Engineer: The target is the BFN domain-containing protein from Propionibacteriaceae, possibly just one domain of it.

Target sequence: MIELDVVGVRIEKNTNTPMLLLRDPDTGRCLPIWIGAAEASAIVNALEGVIPSRPLTHDLMAELLSTLGHTELSGHITSTLDGVFHAELTVDGQTIEARPSDVVALSLRCGFKVTCSGELMAQVGVEMFEQNEDEVKRFRSFLDTVSPDDFEQ

Starting minibinder: DEIDEILEENPNLSPGQKAFLKFLKKVKEEAKNNPPPPPKDGQAAPPPGGIKILPFKDKNGNPRSLLIGASPENIKLYLKLFKEILKQ

Analyst: All structures and binding effects here are computational predictions, not measurements.

Engineer: What do Leu81His and Ile85Asn do in the binder's third helix?

Analyst: Predicted binding is far weaker, so the starting sequence remains the working design. Leu81 rests against the target's Phe129, Glu135, Val136 and Phe139, and Ile85 against Phe139 and Arg140. The mutant cannot be placed reliably, probably because polar side chains suit this greasy patch poorly.

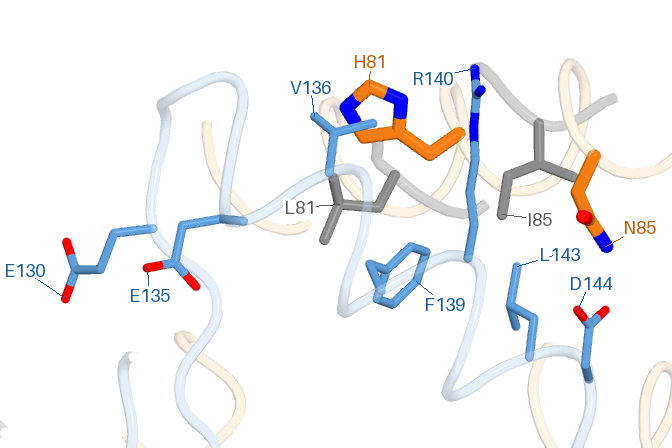
Leu81His and Ile85Asn near target Val136, Phe139 and Arg140, with old side chains gray, new ones orange and target residues blue. Dashes in these pictures mark polar contacts in a single prediction; the description keeps to bonds found in a majority of the models.

Engineer: How about Gly49Leu in a loop, with Ser65Glu in the second strand?

Analyst: Computed binding drops sharply, and both are rejected. Gly49 only grazes target Asn14, while Ser65 lies against target Val126 and pairs its backbone with Glu127. A charge there might disturb the pairing, but with no dependable model of the complex, the cause stays open.

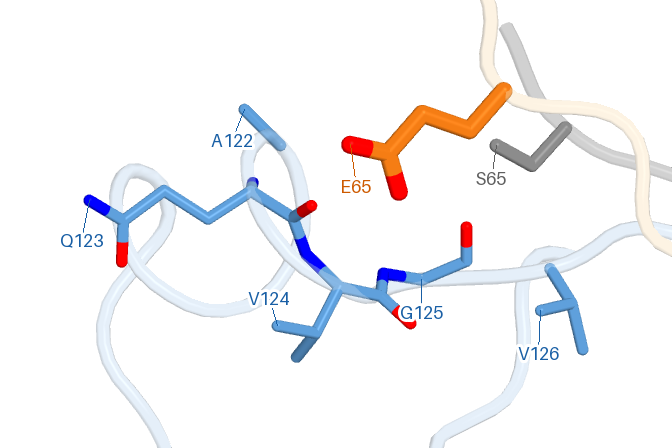
Ser65Glu, overlaid on the earlier pose, near target Gly125 and Val126.

Engineer: And Gly16Ala in the second helix, with Lys80Asp in the third?

Analyst: The pair is predicted to be beneficial and enters the working design. Ala16 packs against target Val146, which glycine hardly reached, and alanine generally steadies a helix too. Position 80 stays at the fringe of target Gln131. The added methyl is a plausible explanation, though Asp80 may contribute.

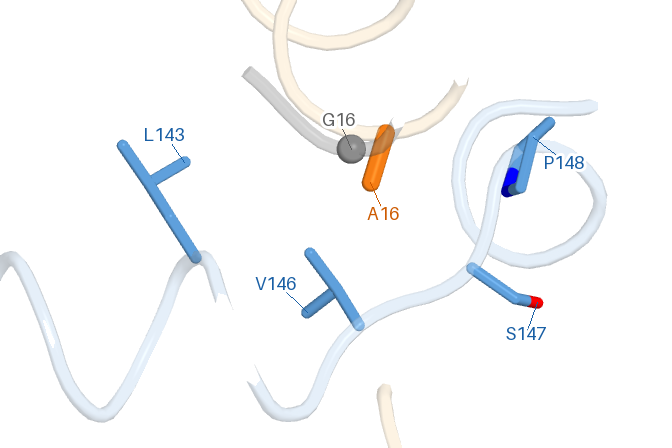
Gly16Ala beside target Leu143, Val146 and Pro148.

Engineer: What happens with Glu30Ala, Lys59Gly and Ser65Phe?

Analyst: This mutant is predicted to bind worse and is set aside. Position 30 has no consistent partner, position 59 still skims target Thr145, and Phe65 keeps serine's contacts with target Val126 and Glu127. Binder Asp41 loses a hydrogen bond to target Ser101, but the mutated sites themselves offer little explanation.

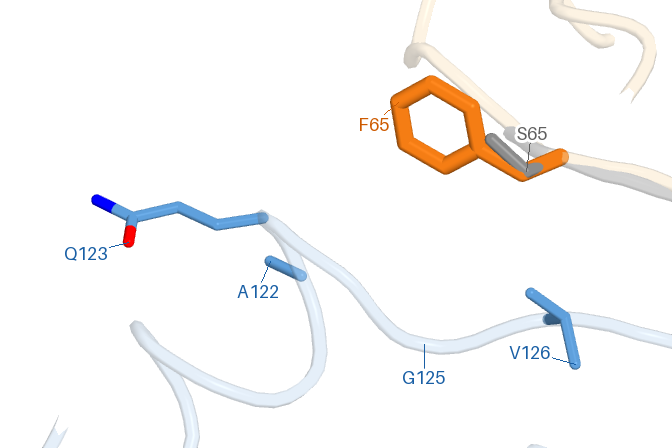
Ser65Phe near target Gly125 and Val126.

Engineer: What about Gln43Asp and Ser71Pro in loops, plus Tyr78Phe in the third helix?

Analyst: They are predicted to be neutral and are not adopted. Asp43 keeps the backbone bond to target Trp34 and adds hydrogen bonds to Phe85 and Ser101, while Pro71 meets target Arg10 and Glu12. However, binder Asp41 loses its hold on target Ile35 and Gly36, so the changes may cancel. Phe78 still contacts target Phe129 and Phe139, suggesting that tyrosine's hydroxyl is dispensable.

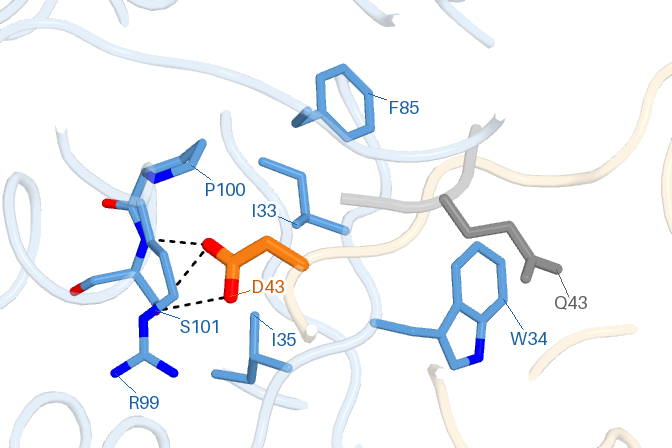
Gln43Asp among target Trp34, Phe85 and Ser101, with the old binder overlaid on the new pose.

Engineer: How do Glu73Asn and Glu84Leu fare, both in the third helix?

Analyst: Predicted binding is much weaker, so neither stays. Glu73 forms a salt bridge with target Lys13, which the shorter, uncharged asparagine gives up. Leu84 touches target Val136 just as glutamate does. The missing charge pair is the likelier cause, although binder Asp41 and Ile53 also lose contacts.

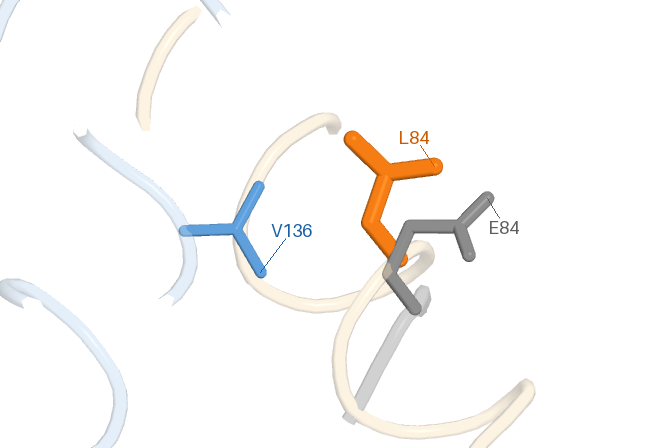
Glu84Leu next to target Val136.

Engineer: And Ala70His in a loop, with Ile85Trp in the third helix?

Analyst: They are predicted to be strongly deleterious and are discarded. His70 trades a backbone hydrogen bond to target Asn14 for contact with Met19, while binder Ile51 loses target Met19 and Trp34. Trp85 keeps target Arg140 and reaches Leu143, but leaves Phe139. Either bulky ring could be disrupting a close fit.

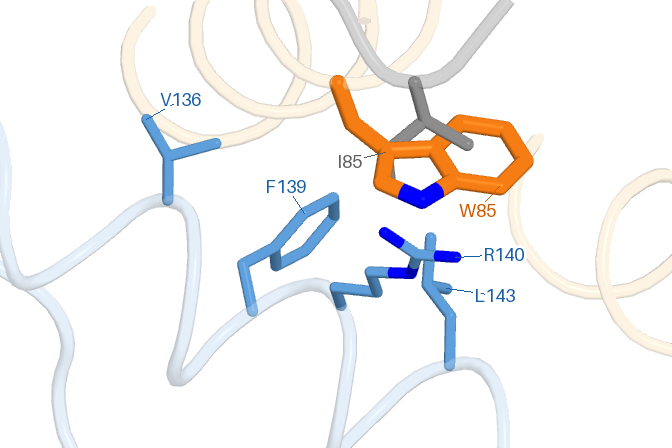
Ile85Trp near target Phe139, Arg140 and Leu143.

Engineer: What follows from Gly42Arg and Pro48Thr in the long loop?

Analyst: Computed binding goes down, and the working design stands. Gly42 makes backbone hydrogen bonds with target Trp34 and Phe85, whereas Arg42 merely brushes Val84. Binder Asp41 also loses its salt bridge to target Arg99, and Thr48 gives up a faint contact with target Thr15. Glycine's flexibility may help this loop settle against the target.

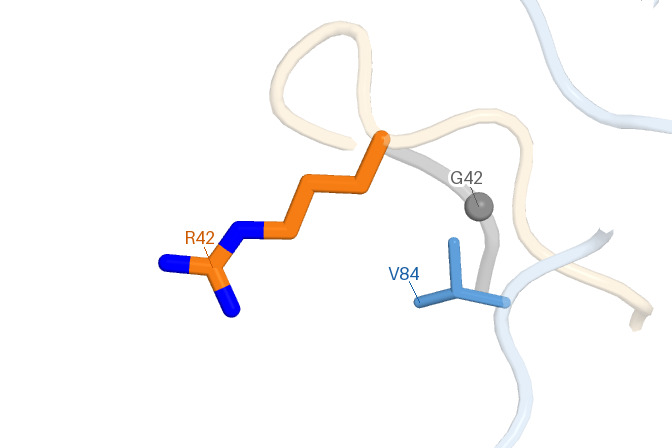
Gly42Arg near target Val84, with the old binder overlaid on the new pose.

Engineer: What about Ile51Tyr in the first strand and Leu77Met in the third helix?

Analyst: This mutant is predicted to bind better and becomes the working design. Tyr51 retains target Glu12, Met19 and Trp34, offering a broad ring to that partly nonpolar surface. Flexible Met77 keeps target Glu130 and Gln131 and adds Phe129. Better packing at either site could explain the gain, which comes despite binder Asp41 losing contacts.

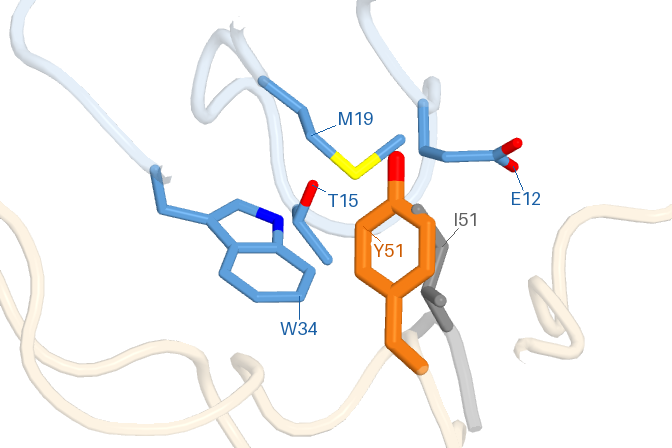
Ile51Tyr against target Glu12, Met19 and Trp34.

Engineer: How do Pro47Met, Lys57Gly and Glu73His turn out?

Analyst: Predicted binding is weaker, so all are dropped. Pro47, in the long loop, sits against target Trp34, but methionine scarcely reaches it. Position 57, in the first strand, remains marginal to target Thr145 and Asp150. His73 loses the salt bridge to target Lys13, as asparagine did, which strengthens the case for an acid there without isolating it.

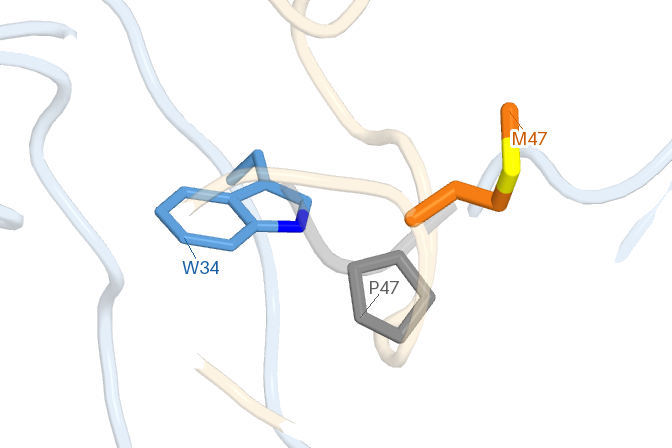
Pro47Met beside target Trp34.

Engineer: And Arg64Tyr with Leu67Tyr, both in the second strand?

Analyst: Computed binding falls steeply, and neither is kept. Tyr64 touches target Glu127 but cannot reproduce arginine's salt bridge to it. Tyr67 keeps its backbone pairing and contacts with target Met19, Val126 and Met128, but loses Trp34. Binder Tyr51 also leaves target Glu12 and Met19, hinting that the two rings crowd each other.

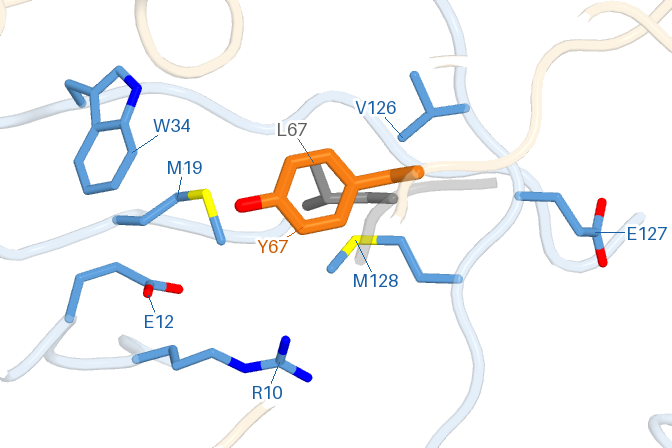
Leu67Tyr among target Met19, Trp34, Val126 and Met128.

Engineer: What do Asn74Leu and Tyr78Trp do in the third helix?

Analyst: The mutant is predicted to bind far worse and is rejected. Leu74 loses asparagine's light touch on target Glu12. Trp78 still meets target Phe129 and Phe139, but binder Met77 loses Phe129 and Glu130, and binder Leu54 loses target Phe142. Since phenylalanine seemed tolerated at 78, tryptophan may simply be too big, though Leu74 could share the blame.

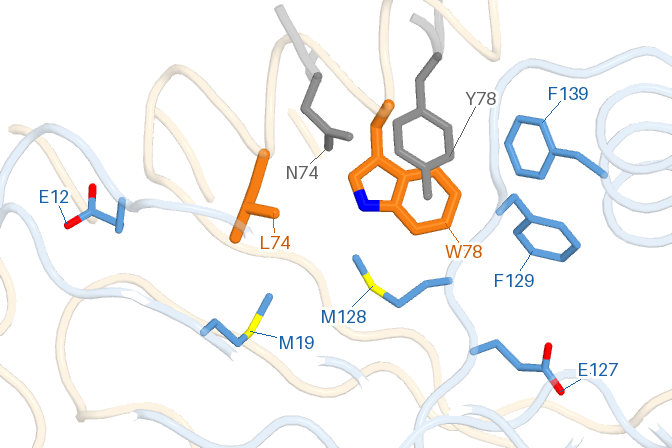
Tyr78Trp and Asn74Leu near target Glu12, Phe129 and Phe139.

Engineer: Suppose Arg64Tyr is paired with its strand neighbor, Leu66Glu?

Analyst: That is predicted to be strongly deleterious and is not carried forward. Leu66 nestles against target Glu127, Phe129 and Phe142, while Glu66 holds none of them, plausibly because burying a charge is costly. Tyr64 moves to Phe142 and again lacks the salt bridge. The binder shifts, pulling its Tyr51 away from target Glu12, Met19 and Trp34.

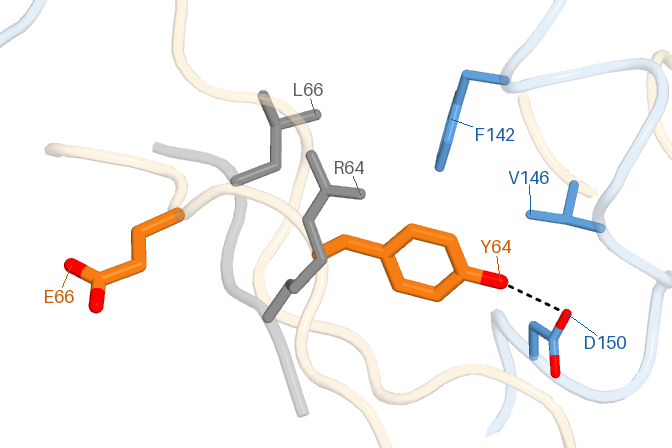
Arg64Tyr and Leu66Glu near target Phe142, Val146 and Asp150, with the old binder overlaid on the new pose.

Engineer: What about Pro36Met and Ala45Lys in the long loop, with Gln88Ile at the C-terminus?

Analyst: Computed binding goes down, leaving the working design unchanged. Met36 preserves contact with target Thr15, and Lys45, like alanine, only skims the surface, now at target Trp34 and Gly83. Ile88's nonpolar side chain cannot supply glutamine's hydrogen bond to target Arg140. That loss may matter, as may binder Leu54 leaving target Phe142.

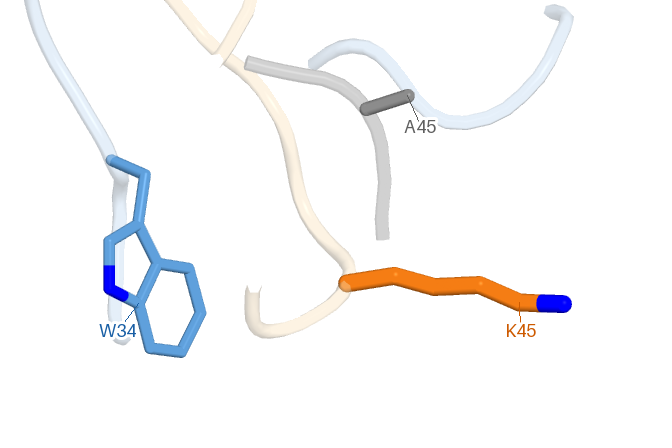
Ala45Lys near target Trp34, with the old binder overlaid on the new pose.

Engineer: And Lys26Gly in the second helix, with Phe56Leu in the first strand?

Analyst: The pair is predicted to bind worse and is set aside. Leu56 retains target Phe142 and Val146 but lacks the ring's reach to Thr145 and Asp150. Gly26 gives up a slight contact with target Gln153 and may loosen its helix, where Ala19 loses target Phe151 and Phe20 loses target Phe142 and Leu143.

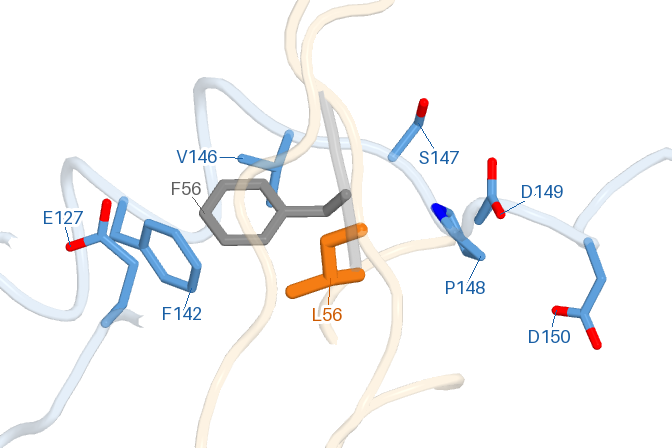
Phe56Leu near target Phe142, Val146 and Asp150.

Engineer: How about Lys28Glu in the second helix, with Pro55Arg and Phe56Tyr in the first strand?

Analyst: Predicted binding is stronger, and all three join the working design. Tyr56 keeps phenylalanine's packing and adds a hydrogen bond to target Glu127, presumably through its hydroxyl. Arg55 forms a backbone hydrogen bond to target Gln153, which proline only brushed. Position 28 has no lasting target contact either way. The new bonds may explain the gain, but the credit cannot be divided.

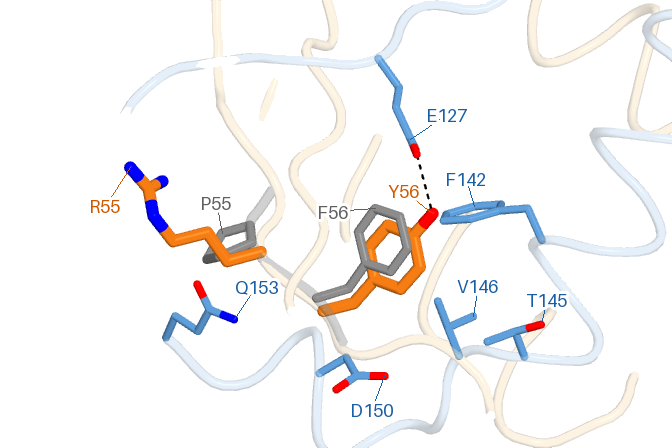
Phe56Tyr and Pro55Arg with target Glu127, Phe142, Asp150 and Gln153.

Engineer: What happens with Ala16Ser and, in the first strand, Ile53Arg?

Analyst: Computed binding goes down, so neither is retained. Ser16 keeps contact with target Val146 and adds a hydrogen bond to its backbone. Ile53 lightly touches target Val126, and Arg53 strays across several nearby residues without gripping any. The long loop also rearranges, so these contacts give no clear cause.

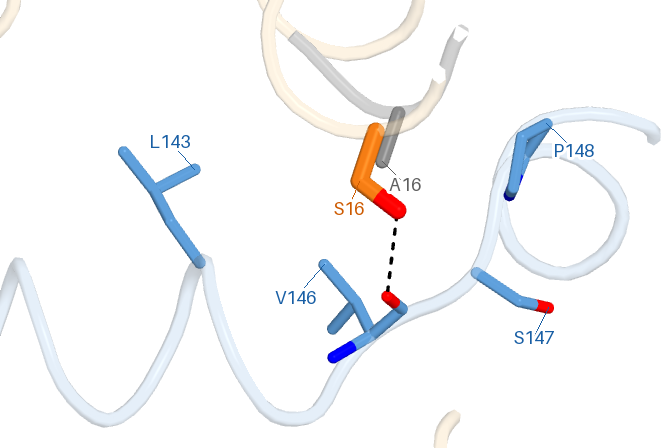
Ala16Ser beside target Val146 and Ser147.

Engineer: And Ala16Ser with Glu84Lys instead?

Analyst: This is predicted to be neutral, and the working design stays. Ser16 makes the same hydrogen bond, Lys84 still rests on target Val136, and binder Pro15 loses target Pro148. Unless the effects cancel, both mutations are tolerated, which points to Arg53 as the previous mutant's problem.

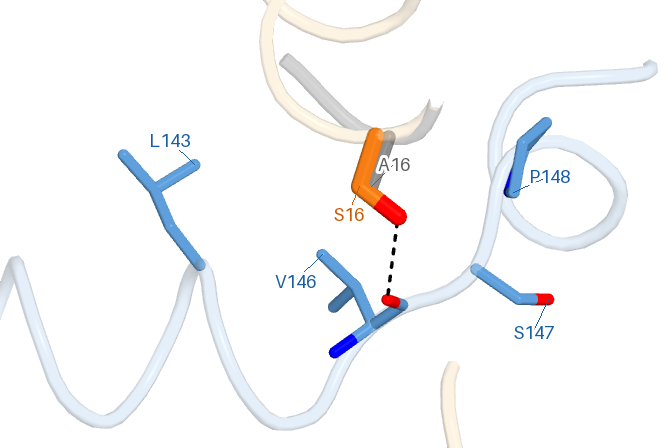
Ala16Ser near target Val146 and Pro148.

Engineer: Which design comes out best overall?

Analyst: The one carrying Gly16Ala, Lys28Glu, Ile51Tyr, Pro55Arg, Phe56Tyr, Leu77Met and Lys80Asp. It is predicted to bind far better than the start, with a confidently modelled interface.

Final sequence: DEIDEILEENPNLSPAQKAFLKFLKKVEEEAKNNPPPPPKDGQAAPPPGGYKILRYKDKNGNPRSLLIGASPENIKMYLDLFKEILKQ

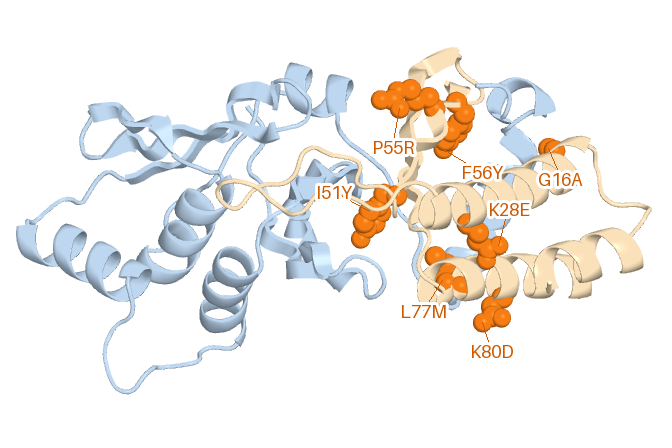
The final complex, with the target pale blue, the binder pale orange and side chains that differ from the start as orange spheres.

Engineer: So what does this target want from a binder?

Analyst: The predictions favor close nonpolar packing over the target's Phe129, Phe139, Phe142, Leu143 and Phe151. The binder supplies it through Phe20, Phe23, Leu54, Leu66, Met77, Leu81, Phe82 and Ile85, with tyrosine or phenylalanine at 78. Binder Tyr51 and Leu67 cover target Met19 and Trp34, and a small alanine or serine at 16 fits against target Val146.

Around that core, they favor specific polar partners. Target Glu127 pairs with the binder's backbone at 65 and 67, forms a salt bridge with Arg64 and accepts a hydrogen bond from Tyr56. Binder Glu73 meets target Lys13, Gln88 meets target Arg140, and the backbone at 55 meets target Gln153. The long loop appears to prefer glycine at 42 and proline at 47.

They disfavor polar or charged replacements at binder positions 66, 81 and 85, oversized rings at 67, 78 and 85, and losing either salt bridge. Because every mutant combines mutations, these preferences for individual positions remain inferences.